Side-chain swaps in a nanobody against acylphosphatase

The target, acylphosphatase: MSDRIRAHVYVSGRVQGVYYRANTRDTARERDIDGWVRNLDDGRVEAVFEGPREAVESMVGWCHTGSPKARVESVDAAYDDPEGVDGFEIRR

The starting binder, a nanobody (VHH): QLQLVESGGGLVQAGGSMRLSCAASGSISNDVMGWHRQAPGKQRELVAAIFKKYPNYDDSVKGRFTISRDNTKNTVYLQMNSLKVEDTAVYYCARASVSRSSQVYWGQGTQVTVSS

Predicted starting complex, target first:
């Protein structure tokens, strides 16, 4: 089996209204990562990354820096088996 | 207790070069390491970060700054070339684990001053 994994991530801090989702999408696509990213009503950002382990881990790491104007306070990550998401999109 | 010890800051003329170092307690092999900077009256901003082979840079420093790491010394470096007065700031080392939920941990900062 290839070394594919899924990371499910919640990002806290000043992460909405700072182009966080667009930067997440662009970075994920550059790294050939499938998944999605969305804003939550409570002010957090939620994301899913699926792909090769190292690339997925790189996206979890990237979430700590985020977009240029973001101020990330914490990243909650859980790793699971892939669910087969195809492509990377911003979701509602 | 996590510790990040920055060194290498100081005064440099515009056009010059400087190398910052950040020594971390414990292994950094599964961490994202980075440099951020804060100029007076401005928000702290990303300069560069790296996880394994995946660096990312702020557009204002691309081509001039290089982030690198030495896992055997648990140290991350920022090589700064072609320095400009606007690079003047306090530079902070940052660390976060990718293998578990974590917060970003910050060093004490080191001042970089670029004079014309």
């Amino acid at each position: 089996m290839s070394d594919r994994i899924r990371a499910h991530v919640y990002v806290s801090g000043r992460v909405q209204g700072v182009y966080y989702r667009a930067n997440t999408r662009d970075t994920a696509r550059e790294r050939d990562i499938d998944g999605w990213v969305r804003n939550l009503d409570d002010g957090r950002v939620e994301a899913v990354f699926e792909g090769p382990r190292e690339a997925v881990e790189s996206m979890v790491g990237w979430c700590h820096t985020g977009s240029p104007k973001a101020r990330v306070e914490s990243v909650d990550a859980a790793y699971d088996d892939p669910e087969g998401v195809d492509g990377f999109e911003i979701r509602r | 207790q996590l510790q990040l010890v920055e060194s290498g800051g100081g005064l440099v003329q515009a056009g010059g070069s400087m190398r910052l170092s950040c020594a971390a307690s414990g292994s950094i092999s599964n961490d994202v390491m980075g440099w951020h900077r804060q100029a007076p009256g401005k928000q702290r901003e990303l300069v560069a970060a790296i996880f394994k082979k995946y660096p990312n840079y702020d557009d204002s420093v691309k081509g001039r700054f290089t982030i690198s790491r030495d896992n055997t010394k648990n140290t991350v470096y920022l090589q700064m070339n072609s320095l400009k007065v606007e690079d003047t700031a306090v530079y902070y080392c940052a660390r976060a684990s990718v293998s578990r939920s974590s917060q970003v941990y910050w060093g004490q900062g080191t001042q970089v001053t670029v004079s014309s």

Numbering runs sequentially along each chain and follows no antibody scheme. The site centres on a target helix that presents acidic Glu54 and Glu57, small Ser58 and Gly61, then His64 and Thr65. Beside it lie the target's Arg31, on another helix, and strand residues from Arg71 to Tyr79. The binder's CDR2 loop covers the acidic end of the helix, CDR1 sits over Gly61 and His64, and CDR3 spans helix and strand, while the framework reaches Thr65 and Arg71.

All structures and outcomes here are computed predictions, not measurements, and real binding may differ. Each variant is made from the best design so far, the incumbent, and compared with it.

1. Y54N, in CDR2, sharply decreases predicted affinity. In the starting design, binder Tyr54 rests against target Arg31, Glu54, Ala55 and Ser58, bridging the two helices. With asparagine, no reliable binding pose emerges. A short amide probably cannot cover the surface that the aromatic ring does, and the starting design remains the incumbent.

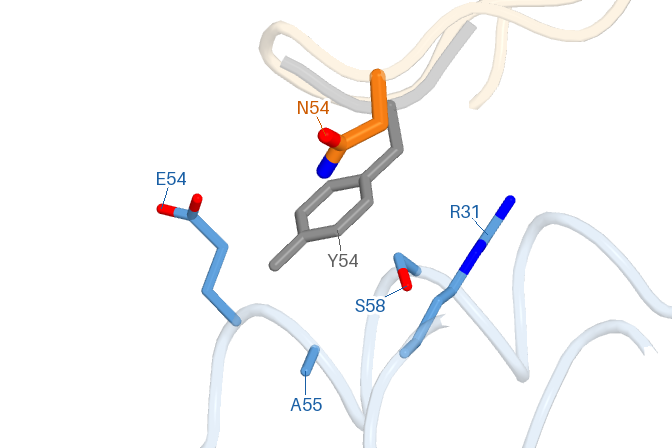
Y54N laid onto the earlier pose, with the old side chain gray, the new one orange, and target Arg31, Glu54, Ala55 and Ser58 blue. In every panel, a dashed line is a polar contact in that particular model; the description keeps to bonds found in a majority of the models.

2. With K52N + K53R + A96S + S101V, predicted affinity decreases greatly. In CDR2, Arg53 gains a salt bridge to target Glu54, but Asn52 gives up the lysine's packing there. In CDR3, Ser96 only grazes target His64, and Val101 loses the serine's hydrogen bonds to target Asp76 and Ala77. The binder shifts, gaining a salt bridge to target Lys69 while its Val98 leaves target Glu57 and Val60. No single swap can be blamed, and none is kept.

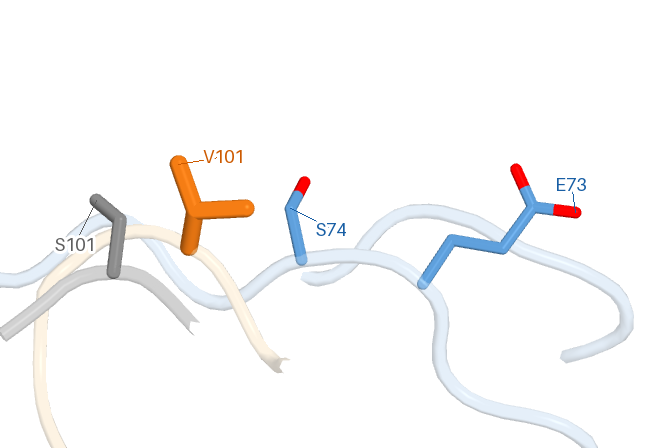
S101V near target Glu73 and Ser74, with the old binder laid onto the new pose.

3. Predicted affinity decreases with V104H in CDR3. Where valine simply leans on target His64, histidine hydrogen-bonds to its side chain and backbone and also reaches target Val72. At the other end of the site, however, binder Lys52 loses target Glu54, and binder Tyr54 loses target Arg31 and Ala55. The local gain seems to come at the expense of CDR2, so the incumbent stands.

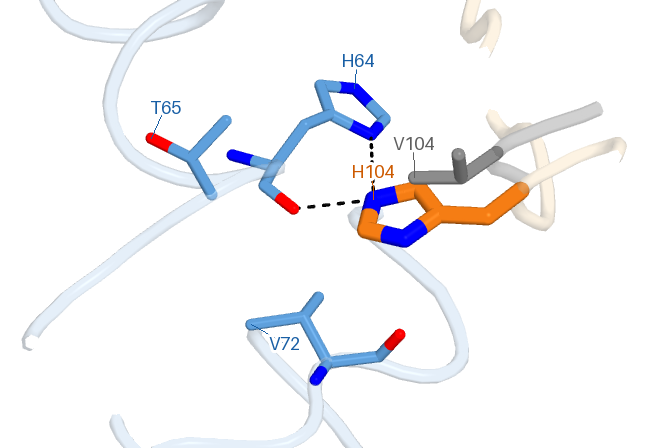
V104H beside target His64, Thr65 and Val72.

4. V32L + Y54N + N56V + S97D brings a large decrease in predicted affinity. The incumbent's Val32, in CDR1, lies against target Gly61 and His64, while its Asn56 and Ser97 make only glancing contact. The variant cannot be placed with confidence and is dropped. Y54N has this effect alone, so little can be learned about the other swaps.

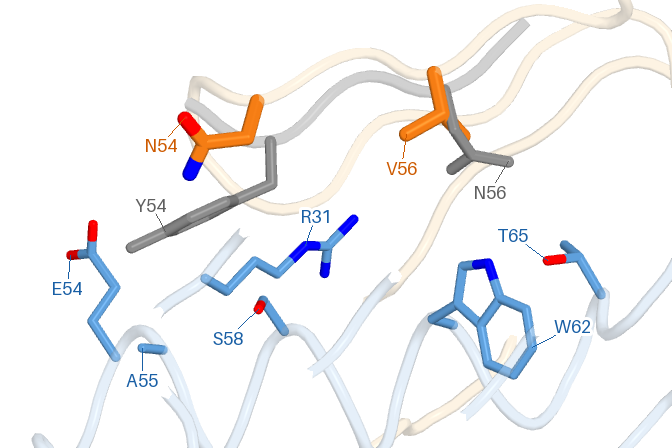
Y54N and N56V laid onto the earlier pose, with target Arg31, Glu54, Ala55, Ser58, Trp62 and Thr65.

5. For F51L, in CDR2, predicted affinity decreases steeply. Binder Phe51 lies across target Glu57 and Ser58, and the leucine variant has no dependable pose. Leucine is also hydrophobic, which suggests that this patch of helix needs the flat shape or reach of the ring as well.

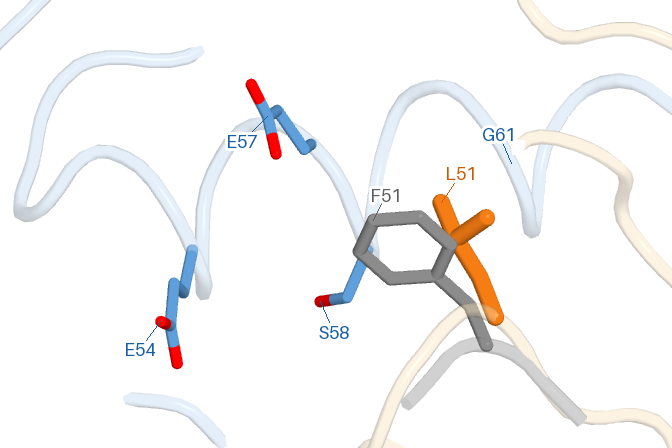
F51L with target Glu54, Glu57, Ser58 and Gly61.

6. N30D + F51W + V98I + Q103K decreases predicted affinity by a wide margin. Binder Asn30 and Gln103 have little or no contact to lose. Phe51 is closely engaged, however, as is Val98, which fits against target Glu57 and Val60 and hydrogen-bonds through its backbone to target Tyr79. Enlarging these side chains may spoil the fit, but with several swaps and no credible pose, the cause stays open.

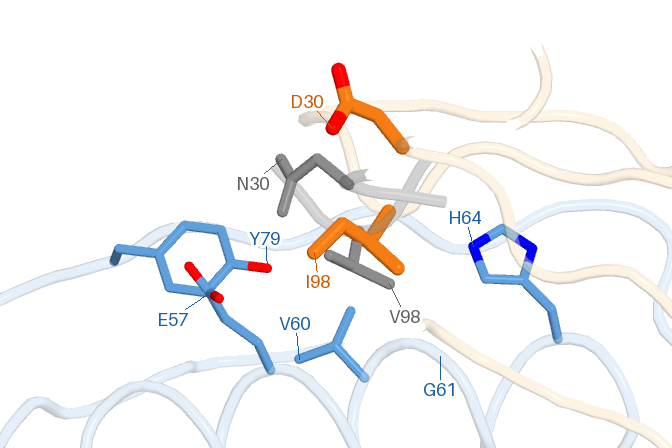
V98I and N30D, with target Glu57, Val60, Gly61, His64 and Tyr79.

7. The CDR3 swap S102Q strongly decreases predicted affinity. Binder Ser102 hydrogen-bonds to target His64 and pairs backbone to backbone with target Val75, tying the loop to both helix and strand. The variant's placement is uncertain. Glutamine can also form hydrogen bonds, but is probably too long to do so with the backbones this close.

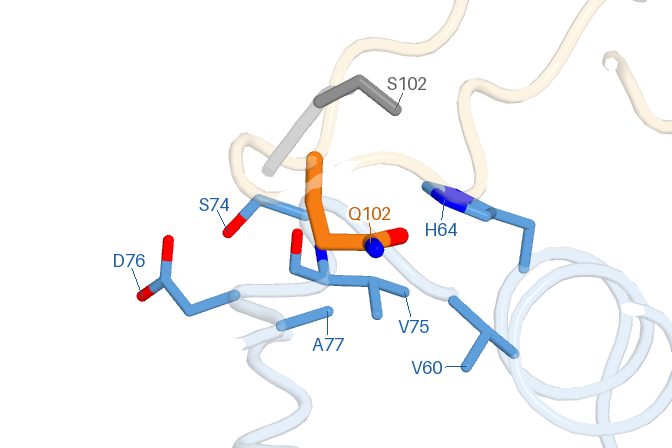
S102Q laid onto the earlier pose, among target Val60, His64 and Ser74 to Ala77.

8. With A96L, in CDR3, predicted affinity decreases. Leucine touches target His64 as alanine does, but the binder moves. Its Asn56 settles against target Trp62, while its Gln43, Phe51 and Tyr54 lose contact with target Arg71, Ser58 and Arg31, respectively. The extra bulk plausibly acts as a wedge, and alanine stays.

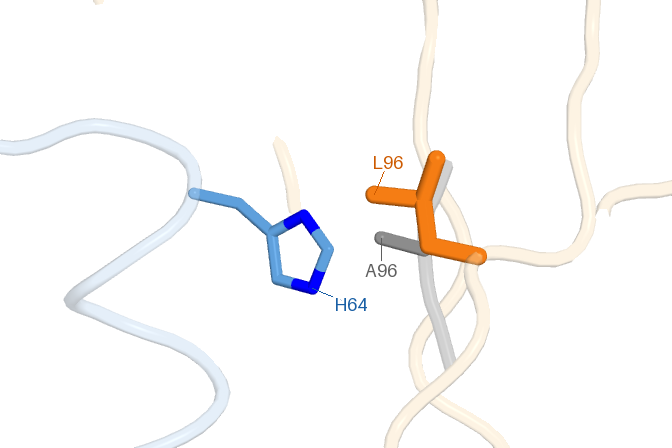
A96L next to target His64.

9. V98F produces a large decrease in predicted affinity. Binder Val98 sits where target Glu57 and Val60 on the helix meet Tyr79 on the strand. Phenylalanine yields no trustworthy pose, so a reasonable inference is that this corner has room for a compact branched side chain but not a ring.

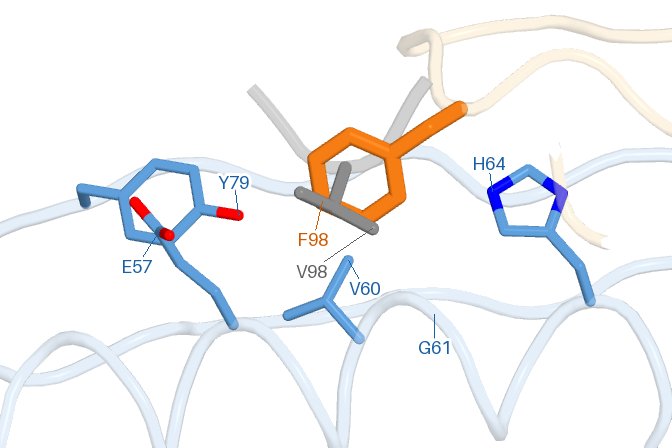
V98F with target Glu57, Val60, Gly61, His64 and Tyr79.

10. Predicted affinity decreases sharply with K52R in CDR2. Binder Lys52 lies along target Glu54, and arginine preserves the positive charge that should suit this acidic patch. Even so, the variant finds no convincing pose. The contacts do not explain why, a reminder that a conservative swap need not be harmless.

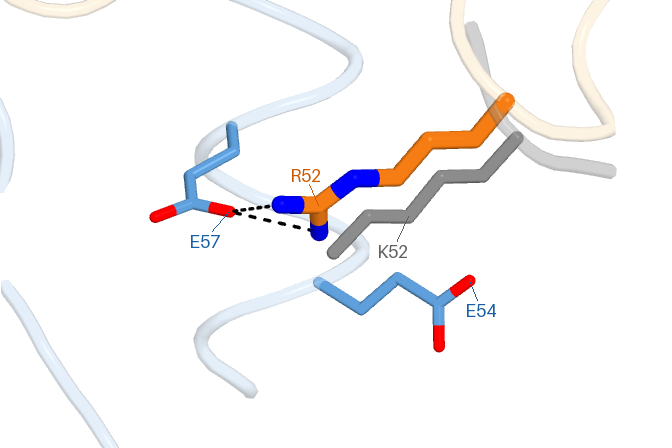
K52R near target Glu54 and Glu57.

11. F51W on its own greatly decreases predicted affinity. No reliable pose remains to show how the indole would meet target Glu57 and Ser58. This swap could thus account for variant 6, though that does not clear its companions. Together with leucine, tryptophan suggests that binder position 51 is fitted to a single six-membered ring.

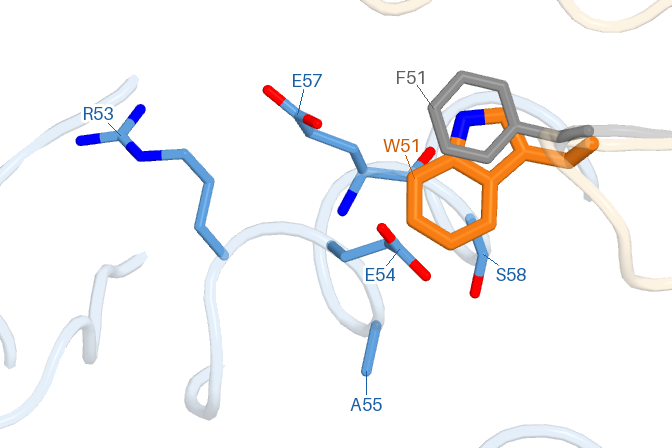
F51W laid onto the earlier pose, with target Arg53, Glu54, Ala55, Glu57 and Ser58.

12. For Y54W + N56D + S97T + S99G, the decrease in predicted affinity is large. Binder Trp54 keeps target Glu54 and Ser58 but trades Arg31 and Ala55 for Glu57. Binder Asp56 forms a salt bridge with target Arg31, Gly99 pairs with the backbone of target Ala77, and Thr97 makes no lasting contact. The pose shifts, and although new contacts appear, binder Val32, Phe51 and Lys52 leave target Gly61, Ser58 and Glu54, respectively. Attractive individual bonds apparently cannot make up for the altered seating.

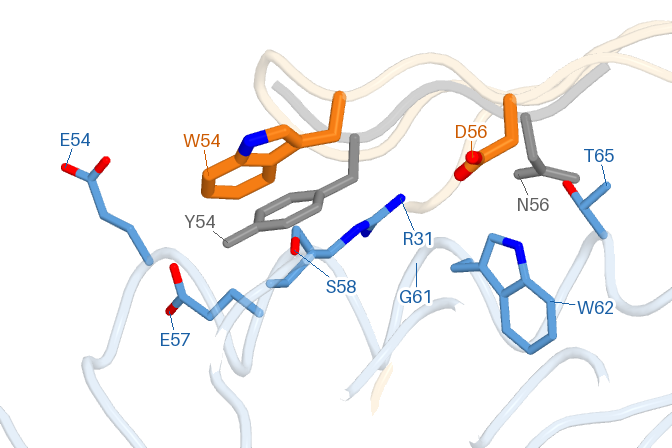
Y54W and N56D, with the old binder laid onto the new pose, near target Arg31, Glu54, Glu57, Ser58, Trp62 and Thr65.

13. Y54T decreases predicted affinity steeply. Threonine retains a hydroxyl but lacks the ring that stretches from target Arg31 to Ser58, and the binder can no longer be positioned with confidence. As with asparagine, a small polar side chain seems unable to stand in for tyrosine.

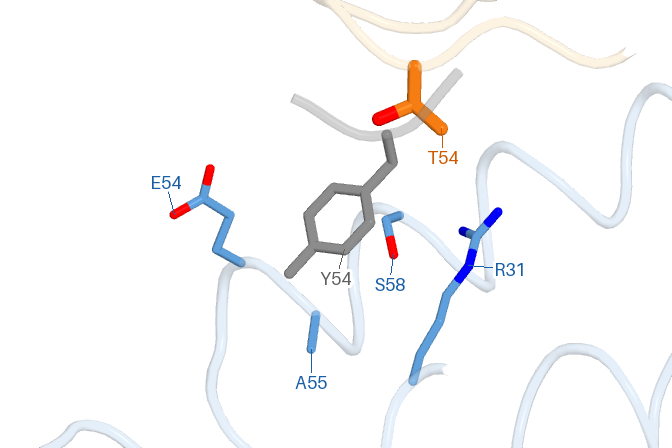
Y54T with target Arg31, Glu54, Ala55 and Ser58.

14. With F51Y, predicted affinity increases. The ring still lies on target Glu57 and Ser58, and its new hydroxyl hydrogen-bonds to Glu57, although binder Val98 loses touch with target Val60. Unlike leucine or tryptophan, tyrosine preserves the ring's shape, which likely lets it offer a donor to the acid without disturbing the fit. This variant becomes the incumbent.

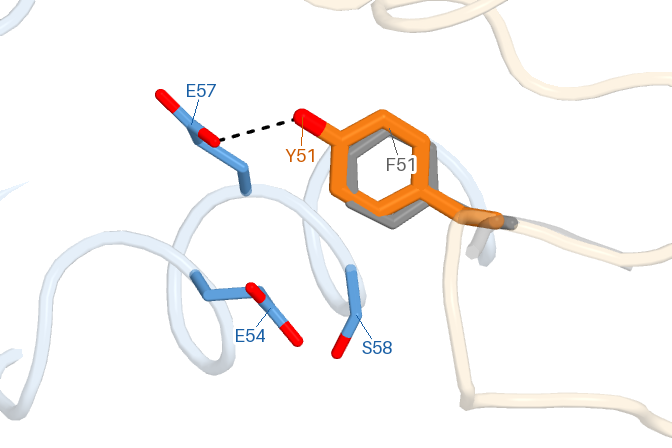
F51Y beside target Glu54, Glu57 and Ser58.

15. V104T, added to F51Y, increases predicted affinity. Threonine only brushes target His64 and Glu73, and binder Ser101 and Ser102 lose their hydrogen bonds to target Asp76 and His64. In exchange, binder Lys52 gains a salt bridge to target Glu57, and Val98 regains target Val60. Histidine at 104 makes closer contact yet fares worse, so this position may matter mostly for how the rest of the binder settles. Thr104 is carried forward.

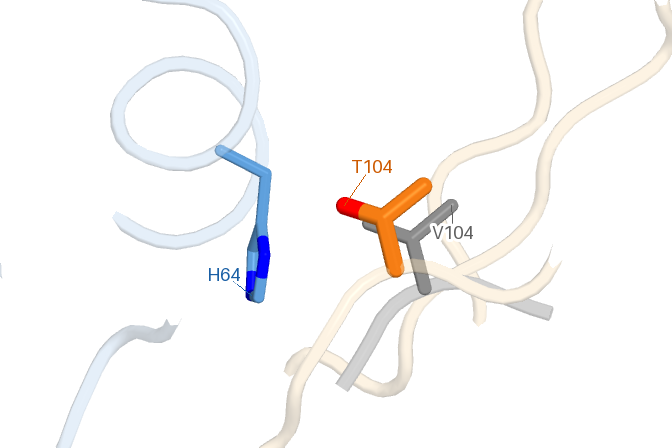
V104T next to target His64.

16. Y51K + A96S + S97L + Q103H leads to a large decrease in predicted affinity. Lysine removes the binder ring that covers target Glu57 and Ser58, and the other swaps alter CDR3 residues near target His64. No dependable pose results. Losing the ring is a plausible cause despite lysine's complementary charge, but that swap is not isolated here. The incumbent stands.

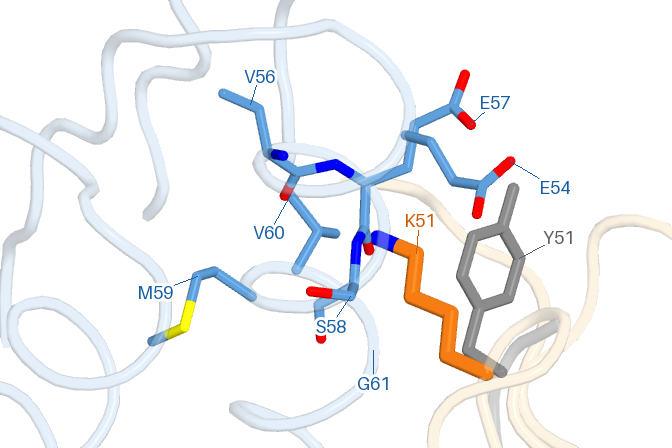
Y51K laid onto the earlier pose, with target helix residues including Glu54, Glu57, Ser58 and Gly61.

17. Predicted affinity increases with V32R + N56D + R100G + S101T. Binder Arg32 keeps the valine's contact with target Gly61 and adds hydrogen bonds to that residue's backbone and to target Thr65, probably helped by the access that glycine leaves. Binder Asp56 turns a marginal contact with target Arg31 into a salt bridge. Gly100 replaces an unengaged binder arginine and pairs with the backbone of target Ala77, while Thr101 hydrogen-bonds to target Asp76 in place of the serine's bond to Ala77. Binder Ser97 and Ser102 gain hydrogen bonds to target His64, and framework Arg44 loses one to target Arg71. The credit cannot be divided, especially as Asp56 makes the same bridge in variant 12. All four swaps enter the incumbent.

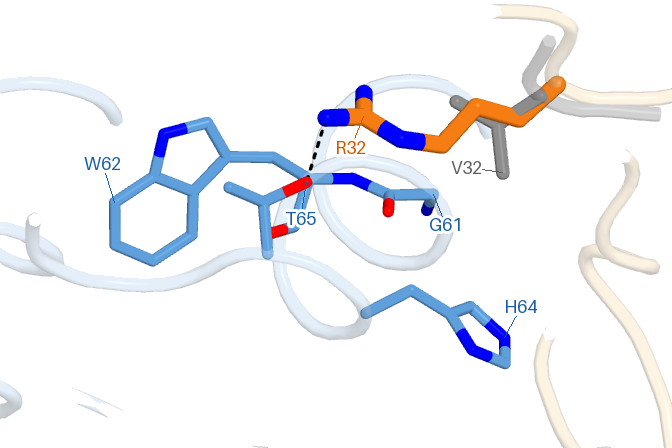
V32R with target Gly61, Trp62, His64 and Thr65.

18. K53R, in CDR2, leaves predicted affinity about the same. Lysine hardly reaches target Glu54, whereas arginine forms a salt bridge with it. An ion pair at the edge of an interface may gain little over leaving both charges in water. The incumbent keeps Lys53.

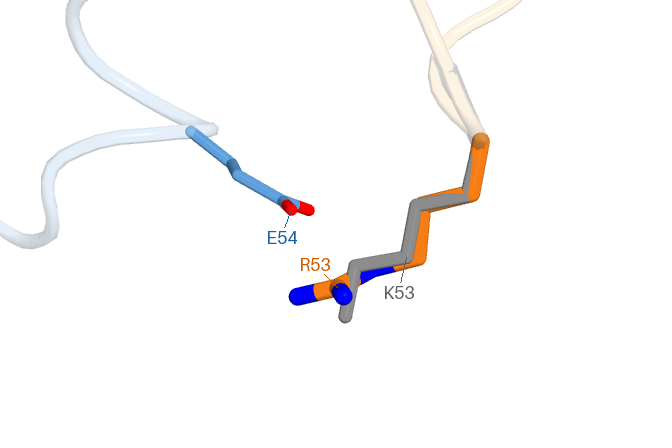
K53R beside target Glu54.

19. With S97Y, in CDR3, predicted affinity is essentially unchanged. Binder residue 97 hydrogen-bonds to target His64 through its backbone in both designs. The ring adds no contact, presumably because it points away from the target, and Ser97 is retained.

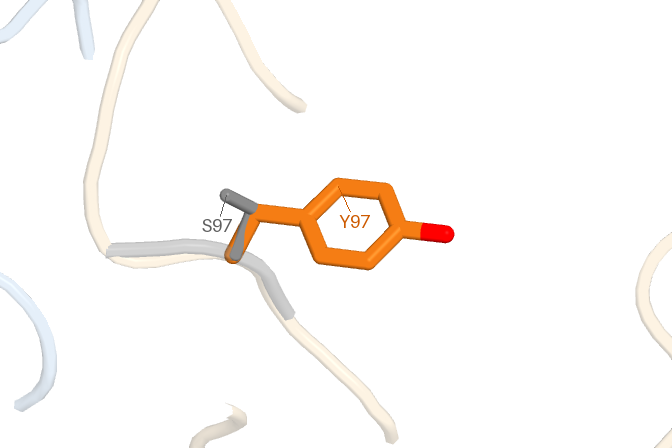
S97Y, with no target residue close enough to be drawn.

The best design overall is variant 17, which carries V32R + F51Y + N56D + R100G + S101T + V104T. Its predicted affinity is far above that of the start, and its interface is modelled with confidence.

Its sequence: QLQLVESGGGLVQAGGSMRLSCAASGSISNDRMGWHRQAPGKQRELVAAIYKKYPDYDDSVKGRFTISRDNTKNTVYLQMNSLKVEDTAVYYCARASVSGTSQTYWGQGTQVTVSS

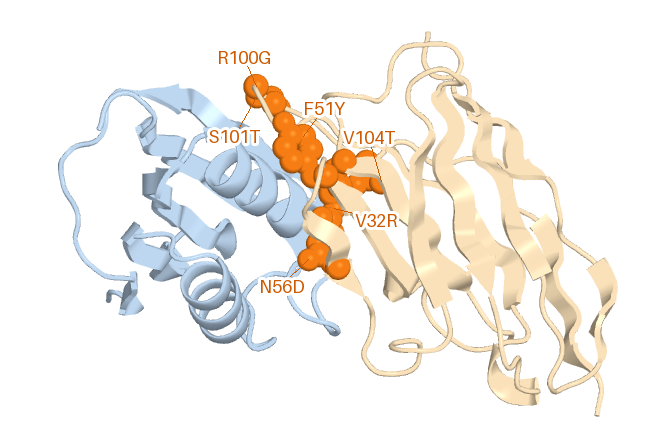
The final complex, with the target pale blue, the binder pale orange, and side chains that differ from the start as orange spheres.

What does this target want from a binder? At the acidic end of the helix, the predictions favor tyrosines at binder positions 51 and 54, the first covering and hydrogen-bonding to target Glu57, the second spanning target Arg31 to Ser58. Between them, binder Lys52 is preferred against target Glu54. As part of one jointly tested set, they also favor a long donor, binder Arg32, over target Gly61 and Thr65, and an acid, binder Asp56, opposite target Arg31.

In CDR3 the predictions favor compact side chains: Ala96 against target His64, Val98 against target Glu57 and Val60, and a lightly engaged threonine at 104. Binder Gly100, Thr101 and Ser102 follow the target strand from Ala77 to Val75, using backbone hydrogen bonds and small hydroxyl side chains. Framework Gln43 and Leu46, never varied, contact target Arg71 and Thr65.

The predictions disfavor removing or enlarging the ring system at binder position 51 or 54, arginine at 52, and added bulk at 96, 98, 102 or 104. They also give little reason to pursue a new hydrogen bond or salt bridge for its own sake, least of all when it comes with CDR2 slipping from its place on the helix.